# Mutating a nanobody against a DUF1330 domain-containing protein

Target, a DUF1330 domain-containing protein: MTAKIPEEGIEKFNEYESHVLPLLHEHGAKMERRLQSPDRLIEIHIIWFPSSQSFENYCTDPRRNEHIYLLVESGAEIELRVMKDLK

Starting nanobody, numbered sequentially along the chain: QVQLVESGGGLVQAGGSLRLSCAASGYTDSITWYGWFRQAPGKEREGVAAMFVKNGETLYADSVKGRFTISRDKGKNTVYLQMDSLKPEDTATYYCAAITMDGTYILRAHWGQGTQVTVSS

Co-folded model of the target and the binder:
Amino acid sequence: MTAKIPEEGIEKFNEYESHVLPLLHEHGAKMERRLQSPDRLIEIHIIWFPSSQSFENYCTDPRRNEHIYLLVESGAEIELRVMKDLK
Amino acid sequence: QVQLVESGGGLVQAGGSLRLSCAASGYTDSITWYGWFRQAPGKEREGVAAMFVKNGETLYADSVKGRFTISRDKGKNTVYLQMDSLKPEDTATYYCAAITMDGTYILRAHWGQGTQVTVSS
Repeated sequence: MTAKIPEEGIEKFNEYESHVLPLLHEHGAKMERRLQSPDRLIEIHIIWFPSSQSFENYCTDPRRNEHIYLLVESGAEIELRVMKDLK
Repeated sequence: QVQLVESGGGLVQAGGSLRLSCAASGYTDSITWYGWFRQAPGKEREGVAAMFVKNGETLYADSVKGRFTISRDKGKNTVYLQMDSLKPEDTATYYCAAITMDGTYILRAHWGQGTQVTVSS
């Protein structure tokens, strides 16, 4: 996952993440890397999921729905890439 | 591109009703979520009502539950906000927003220009 976040939206984006990232472990996922650019306007997450079904279950988890207002207000643009682990 | 155009704002007396419309145009098949936000003078913009396109699930801010209803016309790509039992504190600029997801690659928010709602006592 790559997020591009306007400066004025950083606090809203951080609040959003505080609610949704803890749900990862309930889906068997692991945050392998969480990276931030020096200006805090870009975050990169490398997240492992045990299956494509686990990823879909996290994405559709109803507990995330309550917080989507924060994501929208942050103005963040989210890019998702499904990747193959090359060892 | 997705474009959102709000309409239906205006001046209304307390206790009255108003229906806002949000017409979506462009690449609307990628829209996964609609929301209404409002911003009163001197306050932060806040979420009011939302709908998930896939399952039709709705969410409301506590301040509007039981008074406001979000709905959607699939044939017109139009989302509505029915506002009943209006109060002076509902006075704000109301914004329509949508989230697009193009395949599994890019999640992006889109905003309308806003429509003014004024509730007089």

All structures and outcomes here are computed predictions, and none has been tested experimentally.

## Step 1: Y105->R

The CDR3 mutation Y105->R is predicted to strengthen binding. Tyrosine and arginine both make a backbone-to-backbone hydrogen bond with target L80, while binder I99 loses its contact with target I68. These contacts don't explain the gain, though a flexible polar side chain may suit the site better than a ring. R105 is carried forward in the new parent.

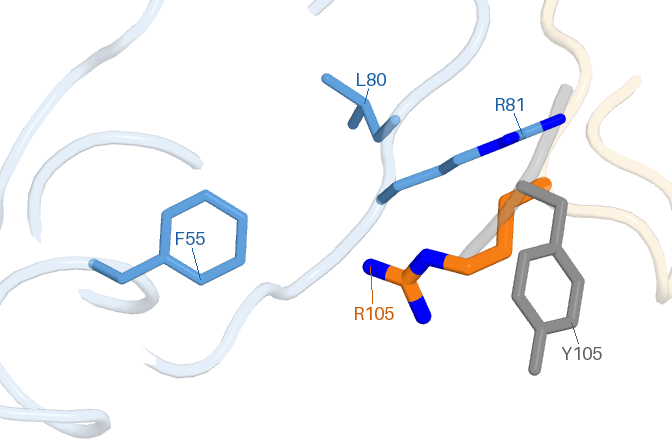
Y105->R, with the old side chain in gray, the new one in orange and target F55, L80 and R81 in blue. The close-ups each come from a single predicted structure, whose polar contacts are dashed; the description keeps to bonds found in a majority of the models.

## Step 2: L59->I and R105->L

Together, L59->I and R105->L are predicted to weaken binding. In CDR2, I59 rests against target N65 as leucine did. L105 lies against target L80 but loses the backbone hydrogen bond. That is a plausible cost, although neither mutation is isolated, and both are dropped.

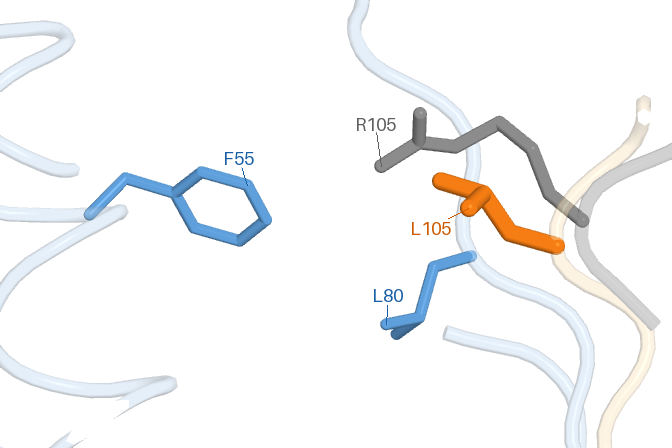
R105->L beside target F55 and L80.

## Step 3: F52->Y and R105->K

Combining F52->Y with R105->K weakens predicted binding sharply. In the parent, F52 of CDR2 covers target N65 and I68, and R105 pairs with the backbone of target L80. The variant cannot be placed reliably on the target, so this step alone can't show which conservative swap matters. The parent stays.

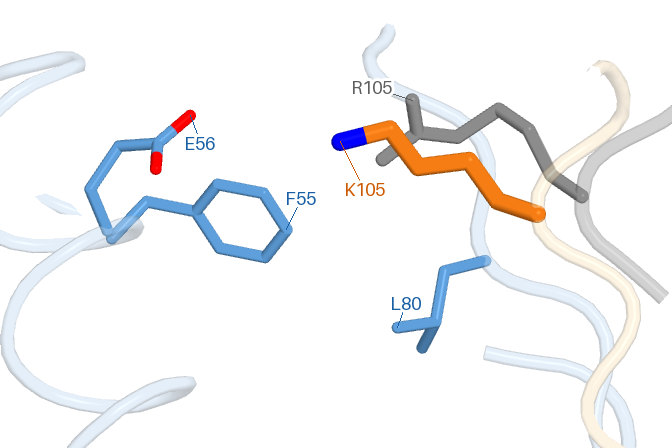
R105->K with target F55, E56 and L80.

## Step 4: L59->F and R108->W

With L59->F and R108->W, binding is predicted to be much weaker, and the pair is discarded. Binder L59 normally touches target N65, while R108 lies along target E77 and forms a salt bridge with it. No trustworthy complex emerges. Tryptophan cannot replace that charge pairing, and phenylalanine may be too bulky, so either could contribute.

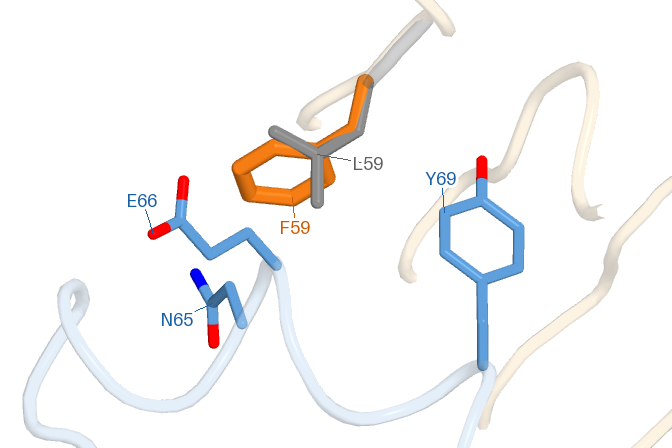
L59->F overlaid on the parent's pose, with target N65, E66 and Y69.

## Step 5: L107->Q

L107->Q in CDR3 is predicted to weaken binding. The backbone hydrogen bond with target I78 survives, but glutamine loses leucine's contact with target L71, and binder A109 no longer packs against target V72. The loss of nonpolar contact with this helix probably accounts for the result. The parent keeps its leucine.

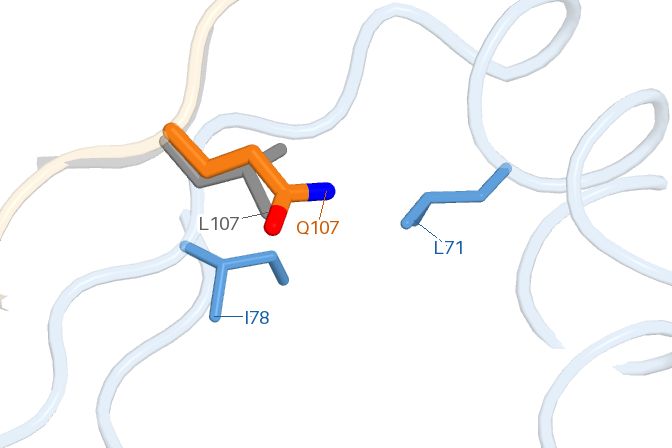
L107->Q near target L71 and I78.

## Step 6: R105->G

Predicted binding weakens with R105->G, so arginine stays. Glycine retains the backbone bond to target L80. Elsewhere, binder K54 gains a salt bridge with target E56, and binder I99 and L107 pick up contacts with target I68 and I78, respectively. These gains don't explain a decline, but glycine may make the loop more costly to hold in place.

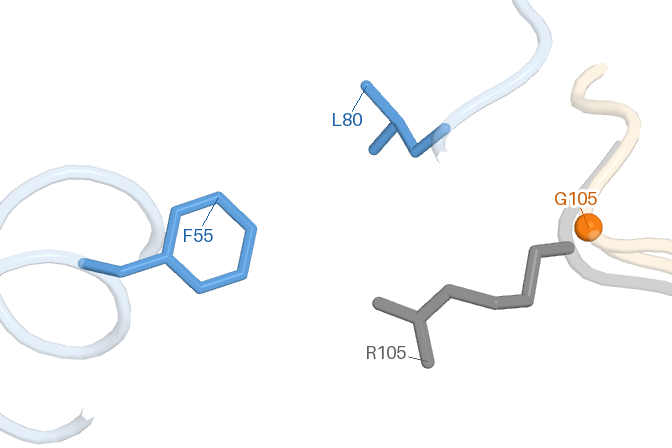
R105->G alongside target F55 and L80.

## Step 7: R105->V

R105->V is expected to weaken binding and is not kept. Valine only grazes target I78, E79 and L80, and the backbone bond to L80 disappears. A short, branched, nonpolar side chain may fit this strand pairing poorly, and new packing between binder L107 and target I78 apparently doesn't compensate.

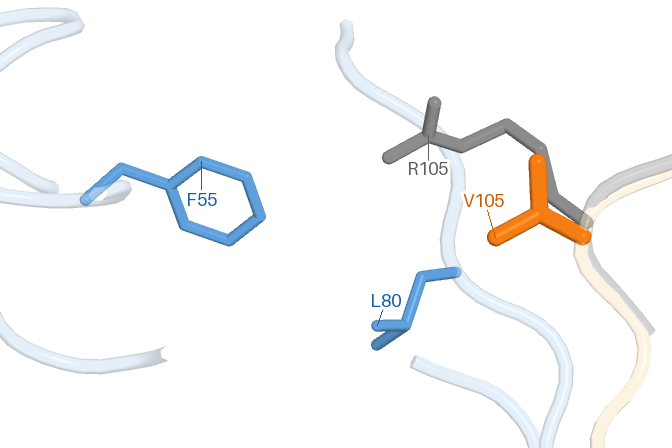
R105->V next to target F55 and L80.

## Step 8: E57->R

The CDR2 charge reversal E57->R is predicted to weaken binding greatly. Glutamate hydrogen-bonds to target N65, whereas the variant has no dependable binding orientation. Arginine is longer and its side chain donates hydrogen bonds rather than accepting them, which may not suit this spot. E57 remains.

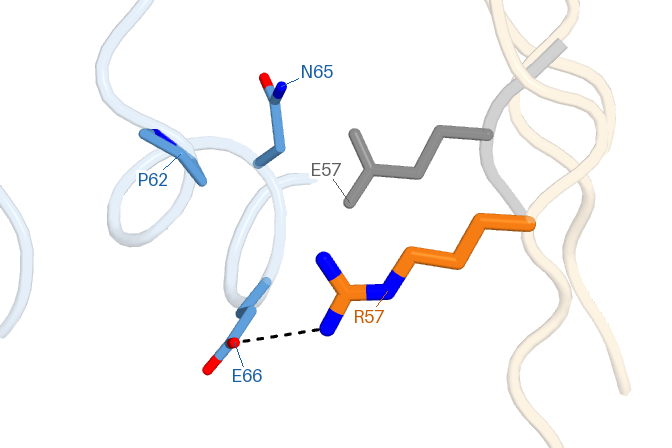
E57->R with target P62, N65 and E66.

## Step 9: A97->I

For A97->I, the prediction is far weaker binding. This alanine at the base of CDR3 only brushes target V72, yet enlarging it leaves the nanobody without a reliable placement. Isoleucine may crowd the interface or shift the loop, since a light contact need not mean spare room. The parent is unchanged.

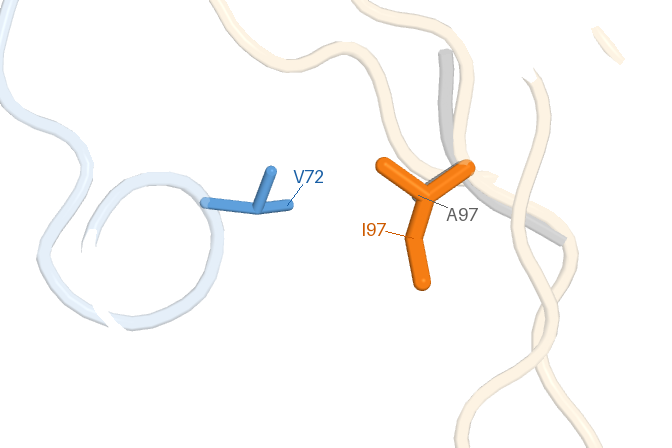
A97->I superimposed on the parent's pose, beside target V72.

## Step 10: F52->R and L59->V

Pairing F52->R with L59->V is predicted to weaken binding severely, and neither is kept. Both original residues lean on target N65, and F52 also reaches target I68. The new contacts are too uncertain to read, but replacing a ring with a charge while shortening its neighbor could undo CDR2's fit against the helix.

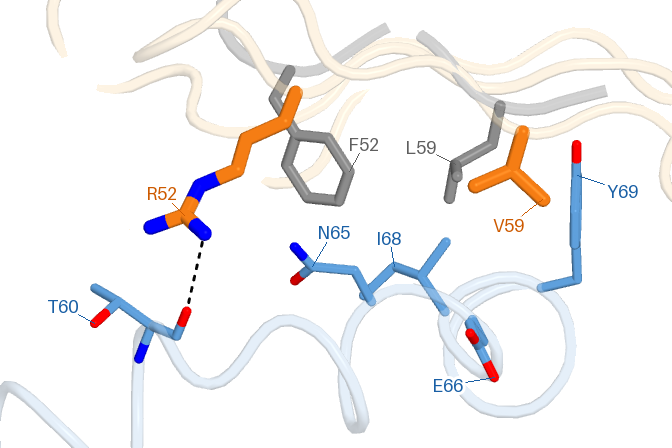
F52->R and L59->V with target T60, N65, E66, I68 and Y69.

## Step 11: L107->E

L107->E greatly weakens modelled binding and is rejected. Like glutamine, glutamate keeps the backbone bond to target I78 and loses the contact with target L71, while binder I99 regains target I68. The larger penalty may come from putting a negative charge near a target strand that carries E77 and E79.

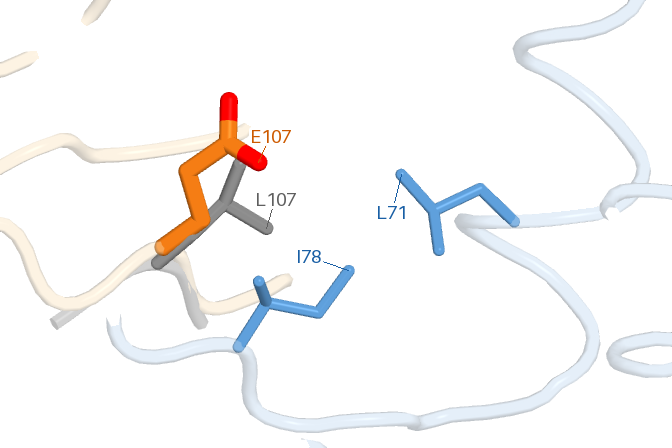
L107->E beside target L71 and I78.

## Step 12: F52->Y

On its own, F52->Y is predicted to weaken binding drastically. Phenylalanine sits against target N65 and I68, and adding just a hydroxyl leaves no convincing complex. The site may lack room or a partner for a polar tip. This mutation would be enough to explain step 3, though the effect of lysine at 105 remains unknown. F52 stays.

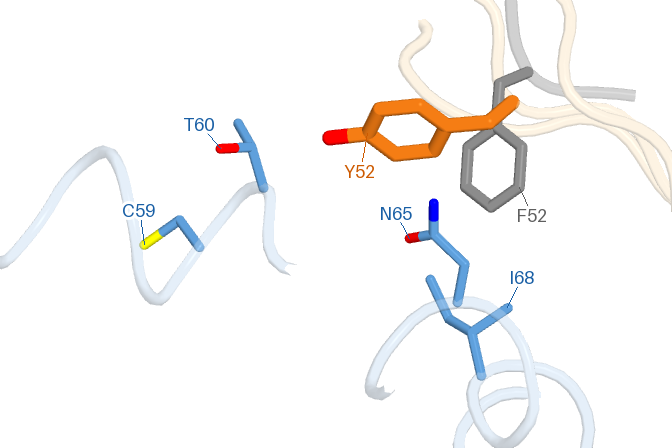
F52->Y with target C59, T60, N65 and I68.

## Step 13: I106->W and L107->K

Introducing I106->W and L107->K weakens predicted binding. Where isoleucine touched target E79, tryptophan also reaches target T2, K4, E77 and I78. K107 keeps the backbone bond to target I78 and packs against that residue, but gives up target L71.

Binder I99 regains target I68, but binder A109 loses target V72, and binder R105 comes close to the like charge of target R81. These costs may outweigh the broader contact, and both mutations are dropped.

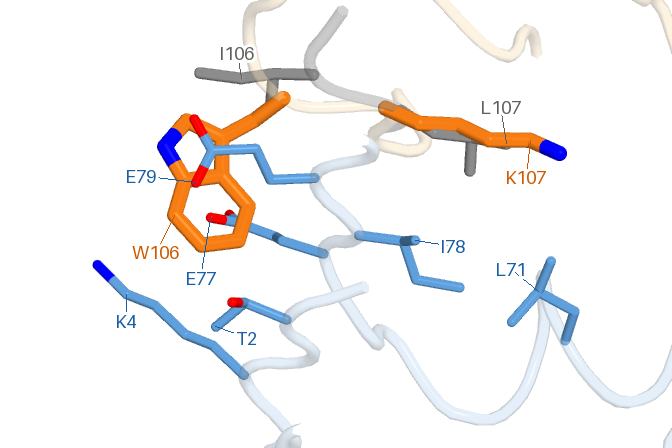
I106->W and L107->K among target T2, K4, L71, E77, I78 and E79.

## Step 14: W33->V and L59->S

W33->V plus L59->S is predicted to weaken binding by a wide margin, so the parent stands. W33 in CDR1 spans target I68, Y69 and V72, and binder L59 meets target N65. The smaller replacements probably leave this helix poorly covered, but the variant's placement is too uncertain to confirm that or to separate their effects.

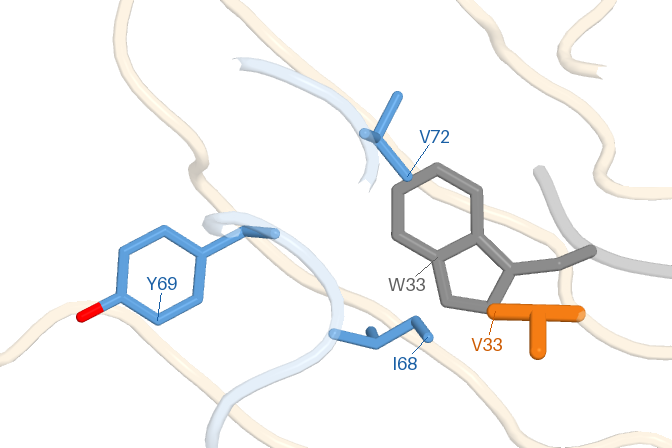
W33->V with target I68, Y69 and V72.

## Step 15: R105->N and A109->P

R105->N with A109->P is predicted to strengthen binding. Asparagine preserves the backbone bond to target L80 and adds packing against it. Proline keeps alanine's contact with target V72, extends to target G75 and may also stiffen CDR3. Either mutation could be responsible, and both enter the parent.

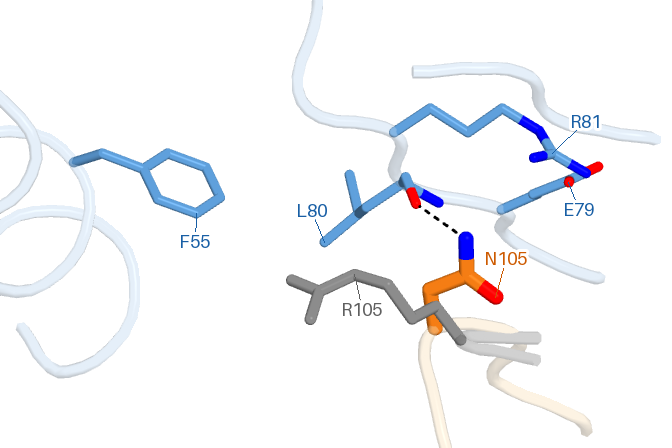
R105->N near target F55, E79, L80 and R81.

## Step 16: I99->L and L107->Q

On this parent, I99->L and L107->Q strengthen predicted binding, and both are kept. L99 touches target V72 as isoleucine did, and Q107 retains the backbone bond to target I78, so the contacts don't explain the gain.

Unlike in step 5, the parent's L107 already lacks its contact with target L71, so glutamine may now have less to lose. It is also possible that L99 supplies the whole benefit.

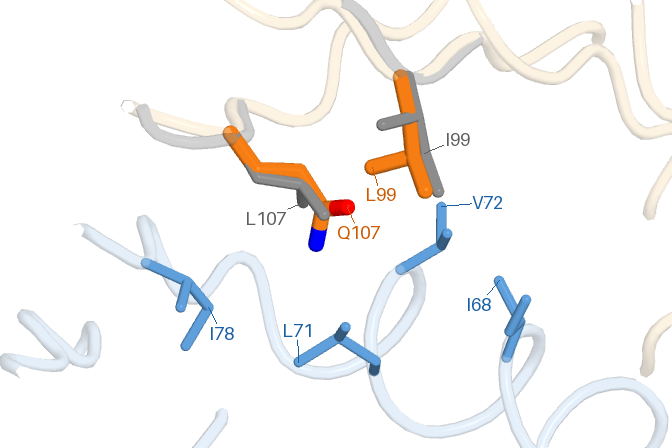
L107->Q and I99->L with target I68, L71, V72 and I78.

## The resulting design: I99->L, Y105->N, L107->Q and A109->P

Best design overall: QVQLVESGGGLVQAGGSLRLSCAASGYTDSITWYGWFRQAPGKEREGVAAMFVKNGETLYADSVKGRFTISRDKGKNTVYLQMDSLKPEDTATYYCAALTMDGTNIQRPHWGQGTQVTVSS

This nanobody is predicted to bind much more strongly than the starting one, with moderate confidence in the modelled interface.

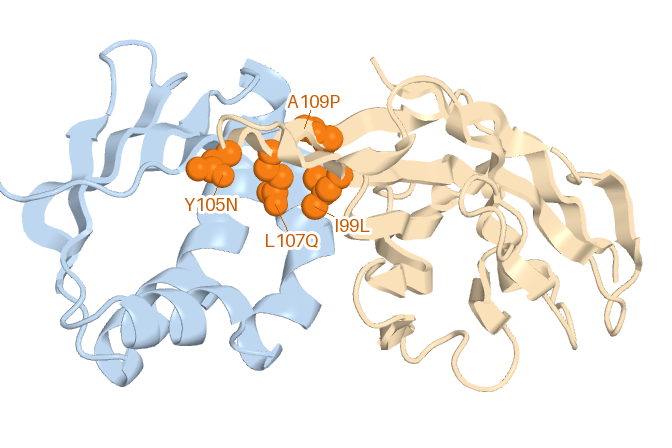
The final complex, with the target in pale blue, the binder in pale orange and side chains that differ from the start as orange spheres.

## What this target wants from a binder

The predictions favor aromatic and aliphatic cover over the target helix around N65, I68, Y69 and V72, supplied by binder W33, F37, A50, F52, L59, L99 and W111. Binder E44, R45 and R108 add salt bridges to target K12, E73 and E77, respectively. Of these positions, only 52 is mutated alone, and it strongly prefers phenylalanine to tyrosine.

They also favor a CDR3 that pairs its backbone with the target strand, binder 105 with L80 and binder 107 with I78. Polar side chains do best at 105, either arginine alone or asparagine together with P109. At 107, leucine is preferred while it reaches target L71, and glutamine comes out ahead only alongside L99, N105 and P109.

The predictions disfavor glycine or valine at 105, glutamate at 107, arginine at 57, isoleucine at 97, and shrinking 33 and 59 together. Extra contacts alone don't ensure stronger predicted binding, and a mutation's value may depend on the rest of the loop.